The target is a barstar (barnase inhibitor) domain-containing protein from Bacteroidales.

Target sequence: MIDFYNEELGISFSLEYNEFDILKPIFDEFHRKTGLSIDEYGDTRLIIDNLSLIKNIAIDFGNQETYKNTRVLIQSFIRNLETITKGGYYFLVTGD

Starting minibinder sequence: QLEPGVSDNDVNAMFIGPKVTVVVWRDDGSARLYRIPADPSQADEPMTPERRAAYYREAKAAQ

A model of the two together, with the target as the first chain:
């Protein structure tokens, strides 16, 4: 399970491993733009701008016909990102 | 190697408008941020390890 934390607000959400795999194209585009890979098996530290970029990529992918069968998961992921990024600057992603 | 105590995994770089923000994470979980001018036409190019290291070196030199 991969957990996204905002420790300042005391909130988080999780992706199951299969959900992370389904969202992998979003994380691949994020890696292309930043050089950052989210470590499924360790910790990845992010700033708010990193999460904002991930959210924008998710929005763009969710609008495409190619991803219509995963749209509910993508929309849930976007809403979760919006929730944890309502404040704070530093974020932690932990994997198994 | 970037410098003692900083590995490639502790550095990320991201275009924000006409600048690159370079973030360096320390062992205590704190971050040091640098914002340096960069060519925004390069924002859609892959952020390769070589480019990230170059931005980090530029950021350190501007201190």
């Amino acid at each position: 399970m991969i957990d996204f934390y905002n420790e300042e607000l005391g909130i988080s959400f999780s992706l199951e491993y299969n959900e992370f795999d389904i969202l992998k194209p979003i994380f691949d585009e994020f890696h292309r733009k930043t050089g950052l890979s989210i470590d499924e098996y360790g910790d990845t530290r992010l700033i708010i701008d990193n999460l904002s970029l991930i959210k924008n990529i998710a929005i763009d992918f969710g609008n495409q016909e190619t991803y219509k069968n995963t749209r509910v998961l993508i929309q849930s992921f976007i809403r979760n990102l919006e929730t944890i990024t309502k404040g704070g600057y530093y974020f932690l992603v932990t994997g198994d | 190697q970037l410098e003692p105590g900083v590995s490639d995994n502790d550095v990320n770089a991201m275009f924000i408008g006409p600048k690159v923000t370079v973030v360096v994470w320390r062992d205590d979980g704190s971050a040091r941020l640098y914002r340096i001018p960069a060519d925004p036409s390069q924002a859609d190019e892959p952020m390769t390890p070589e480019r990230r290291a170059a931005y980090y070196r530029e950021a350190k030199a501007a201190q």

All structures and binding effects described here are predicted by computation rather than measured in a laboratory.

## Mutant 1: A13L+R26F+A31T

These edits touch each of the binder's three strands. Ala13 grazes target Lys33 and Thr34, Arg26 has no lasting target contact, and Ala31 rests against target Tyr90.

The mutant should bind about as well as the starting sequence, which remains the working design. Leu13 only brushes target Thr34, and Thr31 only brushes Tyr90. Binder Asn12 trades its packing against target Leu36 for hydrogen bonds to Asn50 and the Arg45 backbone, while binder Trp25 loses target Leu46. Gains and losses may cancel.

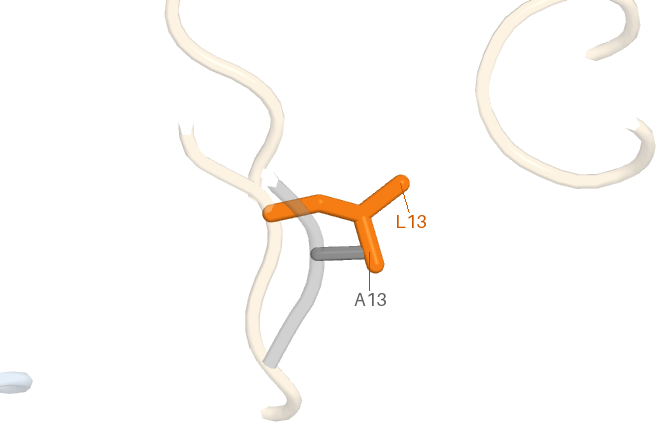
A13L, with the old side chain gray and the new one orange; target residues, blue in close-ups, are too distant to appear here. Dashes in these pictures mark polar contacts in a single prediction; only those that persist from model to model count as bonds in the text.

## Mutant 2: N12D+A31L

Binder Asn12, on the first strand, lies against target Leu36, and Ala31, on the third, against target Tyr90.

In this mutant, predicted binding is far weaker than in the working design, and no reliable bound arrangement emerges. A charge beside a hydrophobic leucine could be costly, or the larger residue at binder position 31 could crowd the target's tyrosine.

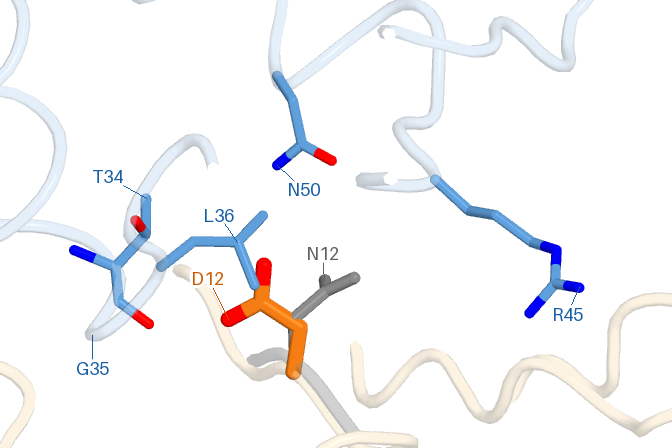
N12D laid onto the working design's pose, near target Thr34, Leu36, Arg45 and Asn50.

## Mutant 3: V23L+L33M

Binder Val23, on the second strand, contacts target Ile47, and Leu33, on the third, contacts target Tyr89.

V23L+L33M is predicted to reduce affinity sharply compared with the working design. The binder cannot be placed with confidence. Both edits keep hydrophobic character, so shape is the likelier problem: leucine, for instance, reaches farther than valine and lacks the beta branching that suits strands.

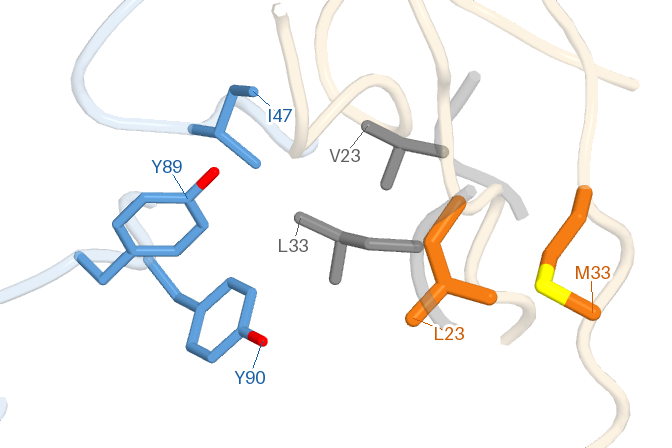
V23L+L33M superimposed on the working design's pose, beside target Ile47, Tyr89 and Tyr90.

## Mutant 4: I16Q+D27S+L33K

Binder Ile16, on the first strand, leans on target Asp49, and Leu33 on target Tyr89. The binder's loop residue Asp27 has no consistent partner.

This mutant should bind far less avidly than the working design. With no dependable model of the complex, the cause is uncertain, but turning two hydrophobic contact residues polar plausibly undermines their packing.

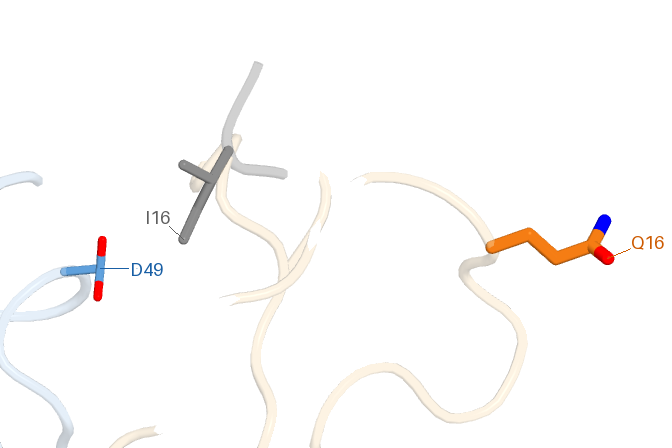
I16Q laid onto the working design's pose, next to target Asp49.

## Mutant 5: I16V+E45Q

Binder Ile16, which meets target Asp49, is shortened by one carbon. Glu45, a binder loop residue skimming target Arg32, loses its charge.

Modelled binding is about as strong as in the working design, so neither edit is kept. Val16 hardly reaches target Asp49, and Gln45 still skims Arg32. Binder Arg35 gains a salt bridge to target Asp49, and binder Met47 settles against target Lys33, perhaps offsetting the lighter packing.

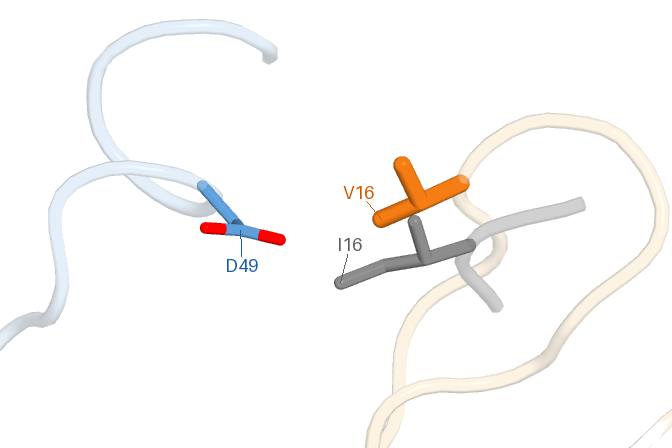
I16V beside target Asp49.

## Mutant 6: R26G+D44L

Binder Arg26 makes no sustained contact, whereas the loop residue Asp44 forms a backbone hydrogen bond to target Arg32 and a salt bridge with target Lys33.

Compared with the working design, R26G+D44L is predicted to reduce affinity greatly, leaving no trustworthy pose. Leucine cannot form the salt bridge, and flexible glycine may loosen the second strand. Either edit could be responsible.

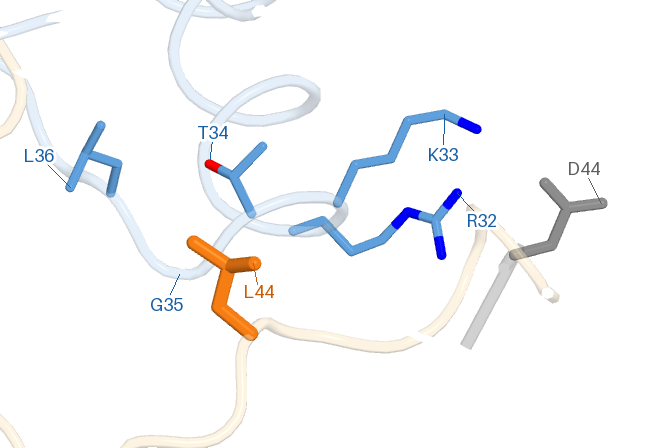
D44L overlaid on the working design's pose, with target residues Arg32 through Leu36.

## Mutant 7: I16K+W25E

Binder Ile16 touches target Asp49. Trp25, on the binder's second strand, spreads across target Arg45, Leu46, Ile47 and Tyr90.

The mutant should bind much less avidly than the working design, and its position on the target is unresolved. Charged glutamate is probably a poor substitute for a broad ring on this largely nonpolar patch. Any attraction between the new lysine and target Asp49 appears insufficient to compensate.

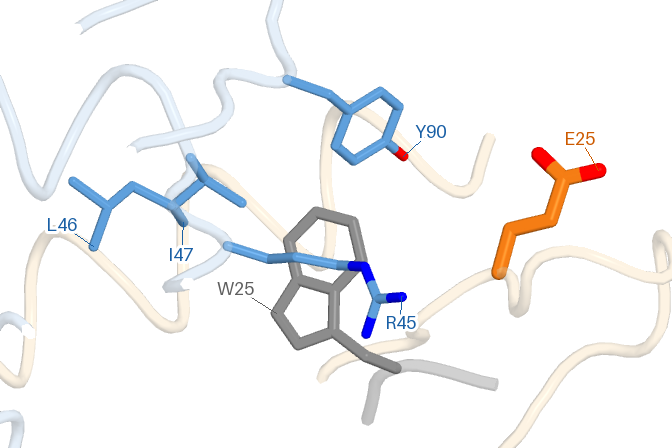
W25E laid onto the working design's pose, facing target Arg45, Leu46, Ile47 and Tyr90.

## Mutant 8: N12F+I16E

Both edits fall on the binder's first strand, where Asn12 meets target Leu36 and Ile16 meets target Asp49.

In this mutant, computed binding is far weaker than in the working design, with no convincing docked structure. Glutamate may repel target Asp49, and phenylalanine may be too bulky for the asparagine's space.

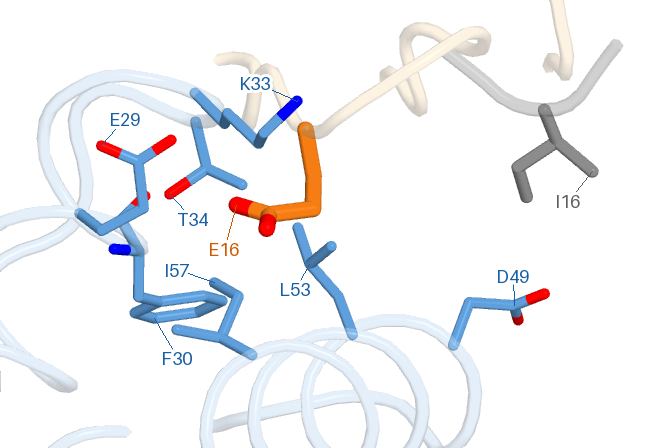
I16E placed in the working design's pose, with target residues including Lys33, Asp49 and Leu53.

## Mutant 9: M14F+R35T

Binder Met14, on the first strand, lies across target Asp49, Asn50 and Leu53. Arg35, on the third, has no stable target contact.

M14F+R35T is predicted to enhance affinity over the working design, and both edits are carried forward. Phe14 rests on target Asp49, while Thr35 stays off the interface. Binder Asn9 now contacts target Leu36 and hydrogen bonds to the Ser37 backbone, and binder Asn12 reaches target Thr34. Binder Ile16 and Leu33 lose their packing against target Asp49 and Tyr89, and binder Asp44 loses its salt bridge. The rigid ring may seat the first strand better, although neither edit is tested alone.

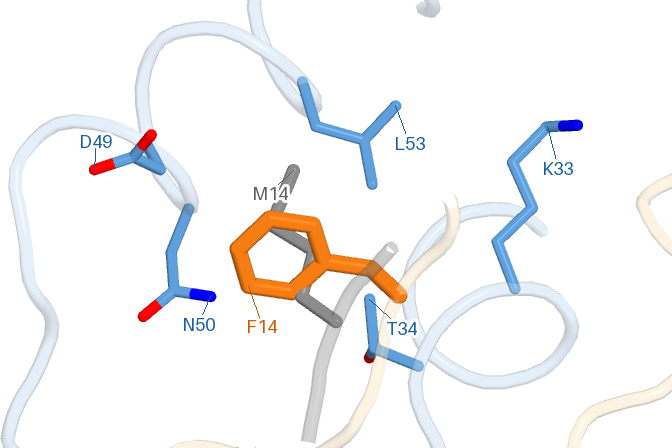
M14F among target Lys33, Thr34, Asp49, Asn50 and Leu53.

## Mutant 10: A13Y+V23L+W25L

In the new working design, Ala13 shares a backbone hydrogen bond with target Thr34. Binder Val23 contacts target Ile47, and Trp25 covers target Arg45, Leu46, Ile47 and Tyr90.

The mutant should bind far less avidly than the working design. No reliable pose is found. Leucine probably cannot reproduce tryptophan's flat surface, but V23L also features in an earlier steep loss, and tyrosine might disturb the backbone pairing.

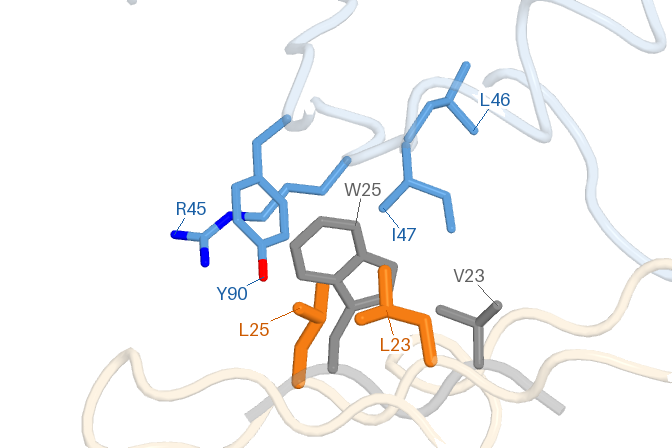
V23L+W25L near target Arg45, Leu46, Ile47 and Tyr90.

## Mutant 11: L33F+D44N+R52K

Binder Leu33 now sits against target Ile47, and Asp44 keeps its backbone hydrogen bond to target Arg32. Arg52, in the binder's helix, hydrogen bonds to the backbone of target Gly35.

Expected binding is about as strong as in the working design, which stays unchanged. Phe33 spans target Ile47 and Tyr89, and Asn44 and Lys52 preserve the old hydrogen bonds. Some packing is added, including around target Gly35, but binder Ala31 loses a backbone hydrogen bond to target Tyr90. These conservative edits seem to retain the essential chemistry, and the charge at binder position 44 looks dispensable here.

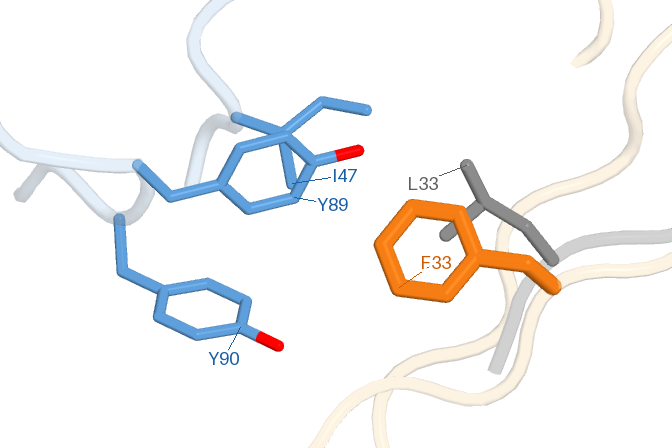
L33F beside target Ile47, Tyr89 and Tyr90.

## Mutant 12: W25F+R26D+R52T

Binder Trp25 covers target Arg45, Leu46, Ile47 and Tyr90, and neighboring Arg26 grazes target Arg45. Binder Arg52 hydrogen bonds to the target's Gly35 backbone.

W25F+R26D+R52T is predicted to enhance affinity greatly, and this mutant becomes the working design. Phe25 keeps all of tryptophan's partners, Asp26 and Thr52 make no lasting contact, and binder Met47 leaves target Lys33. The contacts alone do not explain the gain. The smaller ring may fit more comfortably, or reversing the charge near target Arg45 may relieve repulsion.

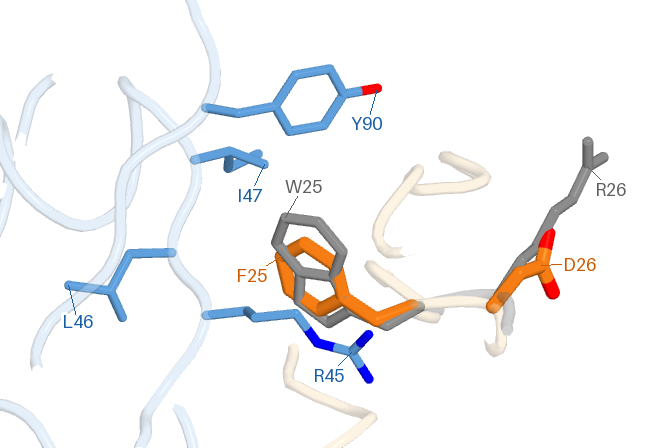
W25F+R26D with target Arg45, Leu46, Ile47 and Tyr90.

## Mutant 13: F25Y+A31G+E45D

Binder Phe25 occupies the patch around target Ile47, Ala31 makes a backbone hydrogen bond to target Tyr90, and Glu45 brushes target Arg32.

This mutant should bind far less avidly than the working design. The pose shifts: Tyr25 keeps target Arg45 and Tyr90 but loses Leu46 and Ile47, and binder Asn12 exchanges target Thr34, Leu36 and Asn50 for the Arg45 backbone. Gly31 retains its hydrogen bond, while Asp45 has no regular partner. The added hydroxyl may be unwelcome against nonpolar side chains, and glycine may destabilize the strand.

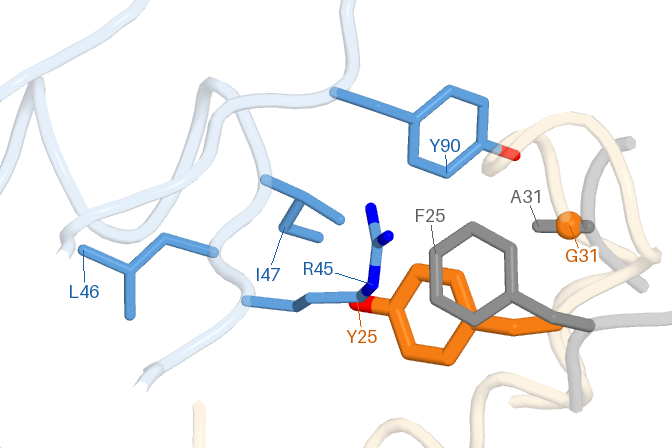
F25Y+A31G near target Arg45, Leu46, Ile47 and Tyr90, with the old binder laid onto the new pose.

## Mutant 14: D26P+L33A+E45I

Binder Asp26 has no steady partner, Leu33 now only skims target Ile47 and Tyr89, and Glu45 brushes target Arg32.

In this mutant, predicted binding is much weaker than in the working design, and no credible complex emerges. Proline lacks the backbone amide hydrogen used in strand pairing, and alanine removes hydrophobic bulk, so the damage may lie in the binder's own fold.

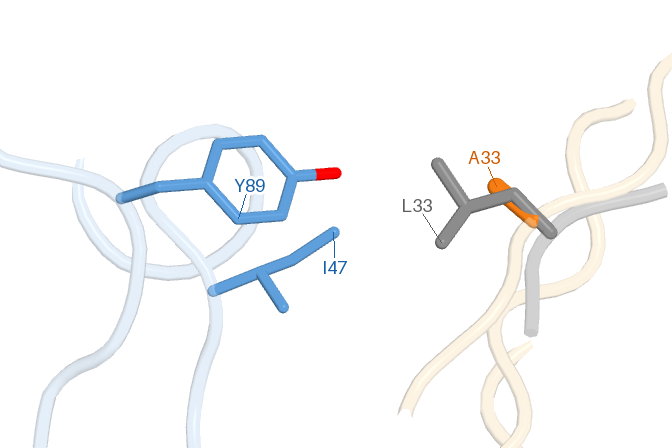
L33A superimposed on the working design's pose, near target Ile47 and Tyr89.

## Mutant 15: A13V+L33Q+P37E

Binder Ala13 pairs its backbone with target Thr34. On the binder's third strand, Leu33 lightly touches target Ile47 and Tyr89, while Pro37 makes no consistent contact.

A13V+L33Q+P37E is predicted to reduce affinity relative to the working design. The binder shifts, Val13 loses the backbone pairing, Gln33 grazes target Tyr89 and Tyr90, and Glu37 finds no partner. Despite some new packing, binder Asn12 leaves target Thr34 and Leu36, and binder Ala31 loses its hydrogen bond. Poorer backbone alignment is a plausible cause.

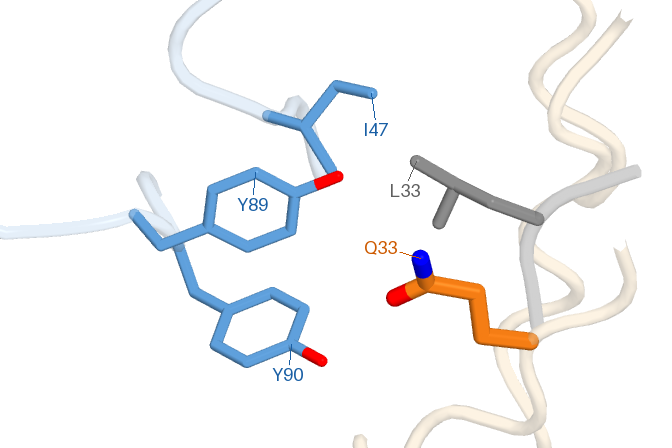
L33Q beside target Ile47, Tyr89 and Tyr90.

## Mutant 16: F14L+G29D+P46Y

Binder Phe14 rests on target Asp49, and Gly29, on the third strand, just reaches target Arg45 and Tyr90. The binder's loop residue Pro46 lies against target Arg32.

The mutant should bind far less avidly than the working design. Yet Leu14 and Tyr46 keep the old partners, and Asp29 gains packing and a salt bridge with target Arg45. Binder Ala31 does lose its hydrogen bond to target Tyr90, possibly because replacing glycine strains the nearby backbone, but the contacts hardly account for so large a drop.

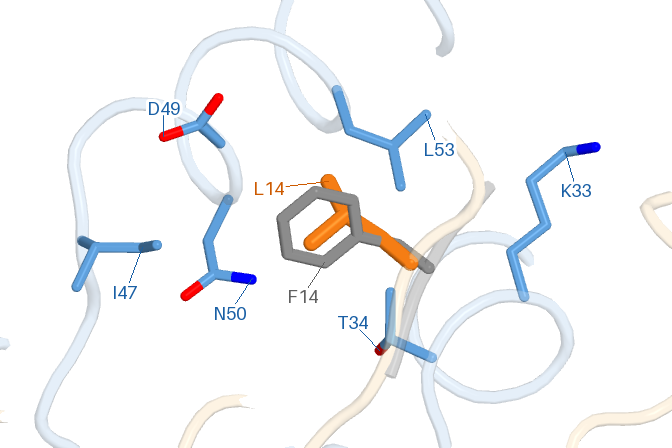
F14L among target residues including Ile47, Asp49, Asn50 and Leu53.

## Mutant 17: D26Q+A31Q+E45W

Binder Asp26 lacks a stable contact, Ala31 hydrogen bonds through its backbone to target Tyr90, and Glu45 grazes target Arg32.

Modelled binding is far weaker than in the working design, and the pose is uncertain. Glutamine at binder position 31 may crowd the target's tyrosine, as suspected for leucine. Removing two negative charges near target arginines could also contribute.

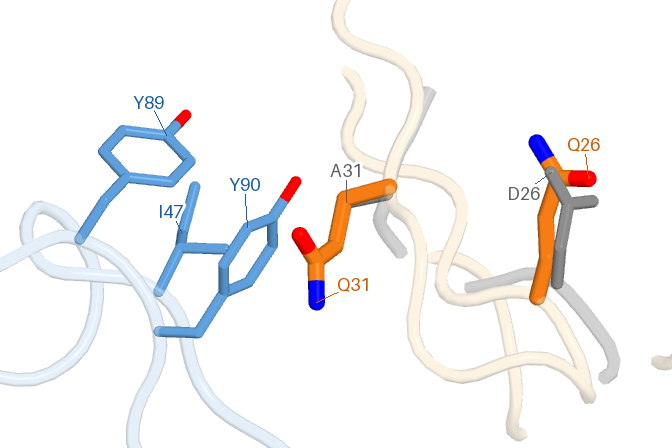
D26Q+A31Q laid onto the working design's pose, with target Ile47, Tyr89 and Tyr90.

## What the predictions favor

The best design overall carries M14F+W25F+R26D+R35T+R52T, from mutants 9 and 12. It has a confidently modelled interface and is predicted to bind far more strongly than the starting minibinder.

Final sequence: QLEPGVSDNDVNAFFIGPKVTVVVFDDDGSARLYTIPADPSQADEPMTPERTAAYYREAKAAQ

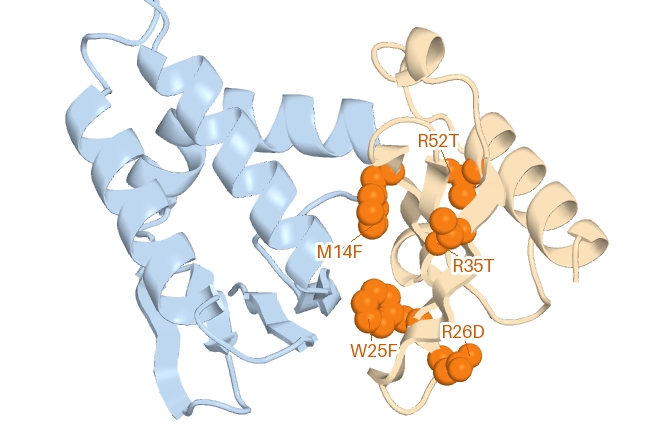
The final complex, with the target pale blue, the binder pale orange and the side chains that differ from the start as orange spheres.

The predictions favor a closely fitted hydrophobic face on the binder's strands: Phe25 over target Arg45, Leu46, Ile47 and Tyr90, compact Val23 against target Ile47, and Phe14 against target Asp49. Binder Asn12 supplies a small, neutral polar side chain that fits beside target Thr34 and Leu36 and hydrogen bonds to Asn50.

Backbone hydrogen bonds appear to hold that face in place, linking binder Ala13 to target Thr34, Ala31 to target Tyr90, and Asp44 and Met47 to target Arg32. Binder Pro46 and Met47 add nonpolar packing against target Arg32 and Thr34, respectively. The binder also does best with a small residue at position 31 and leucine or phenylalanine at 33. It accommodates aspartate at 26 and needs no arginine at 35 or 52.

Because every mutant combines edits, the individual warnings are inferences. The predictions argue against polar or nonaromatic residues at binder position 25, leucine at 23, charge or bulk at 12, long side chains at 31, polar residues at 16 or 33, and new glycines or prolines in the strands.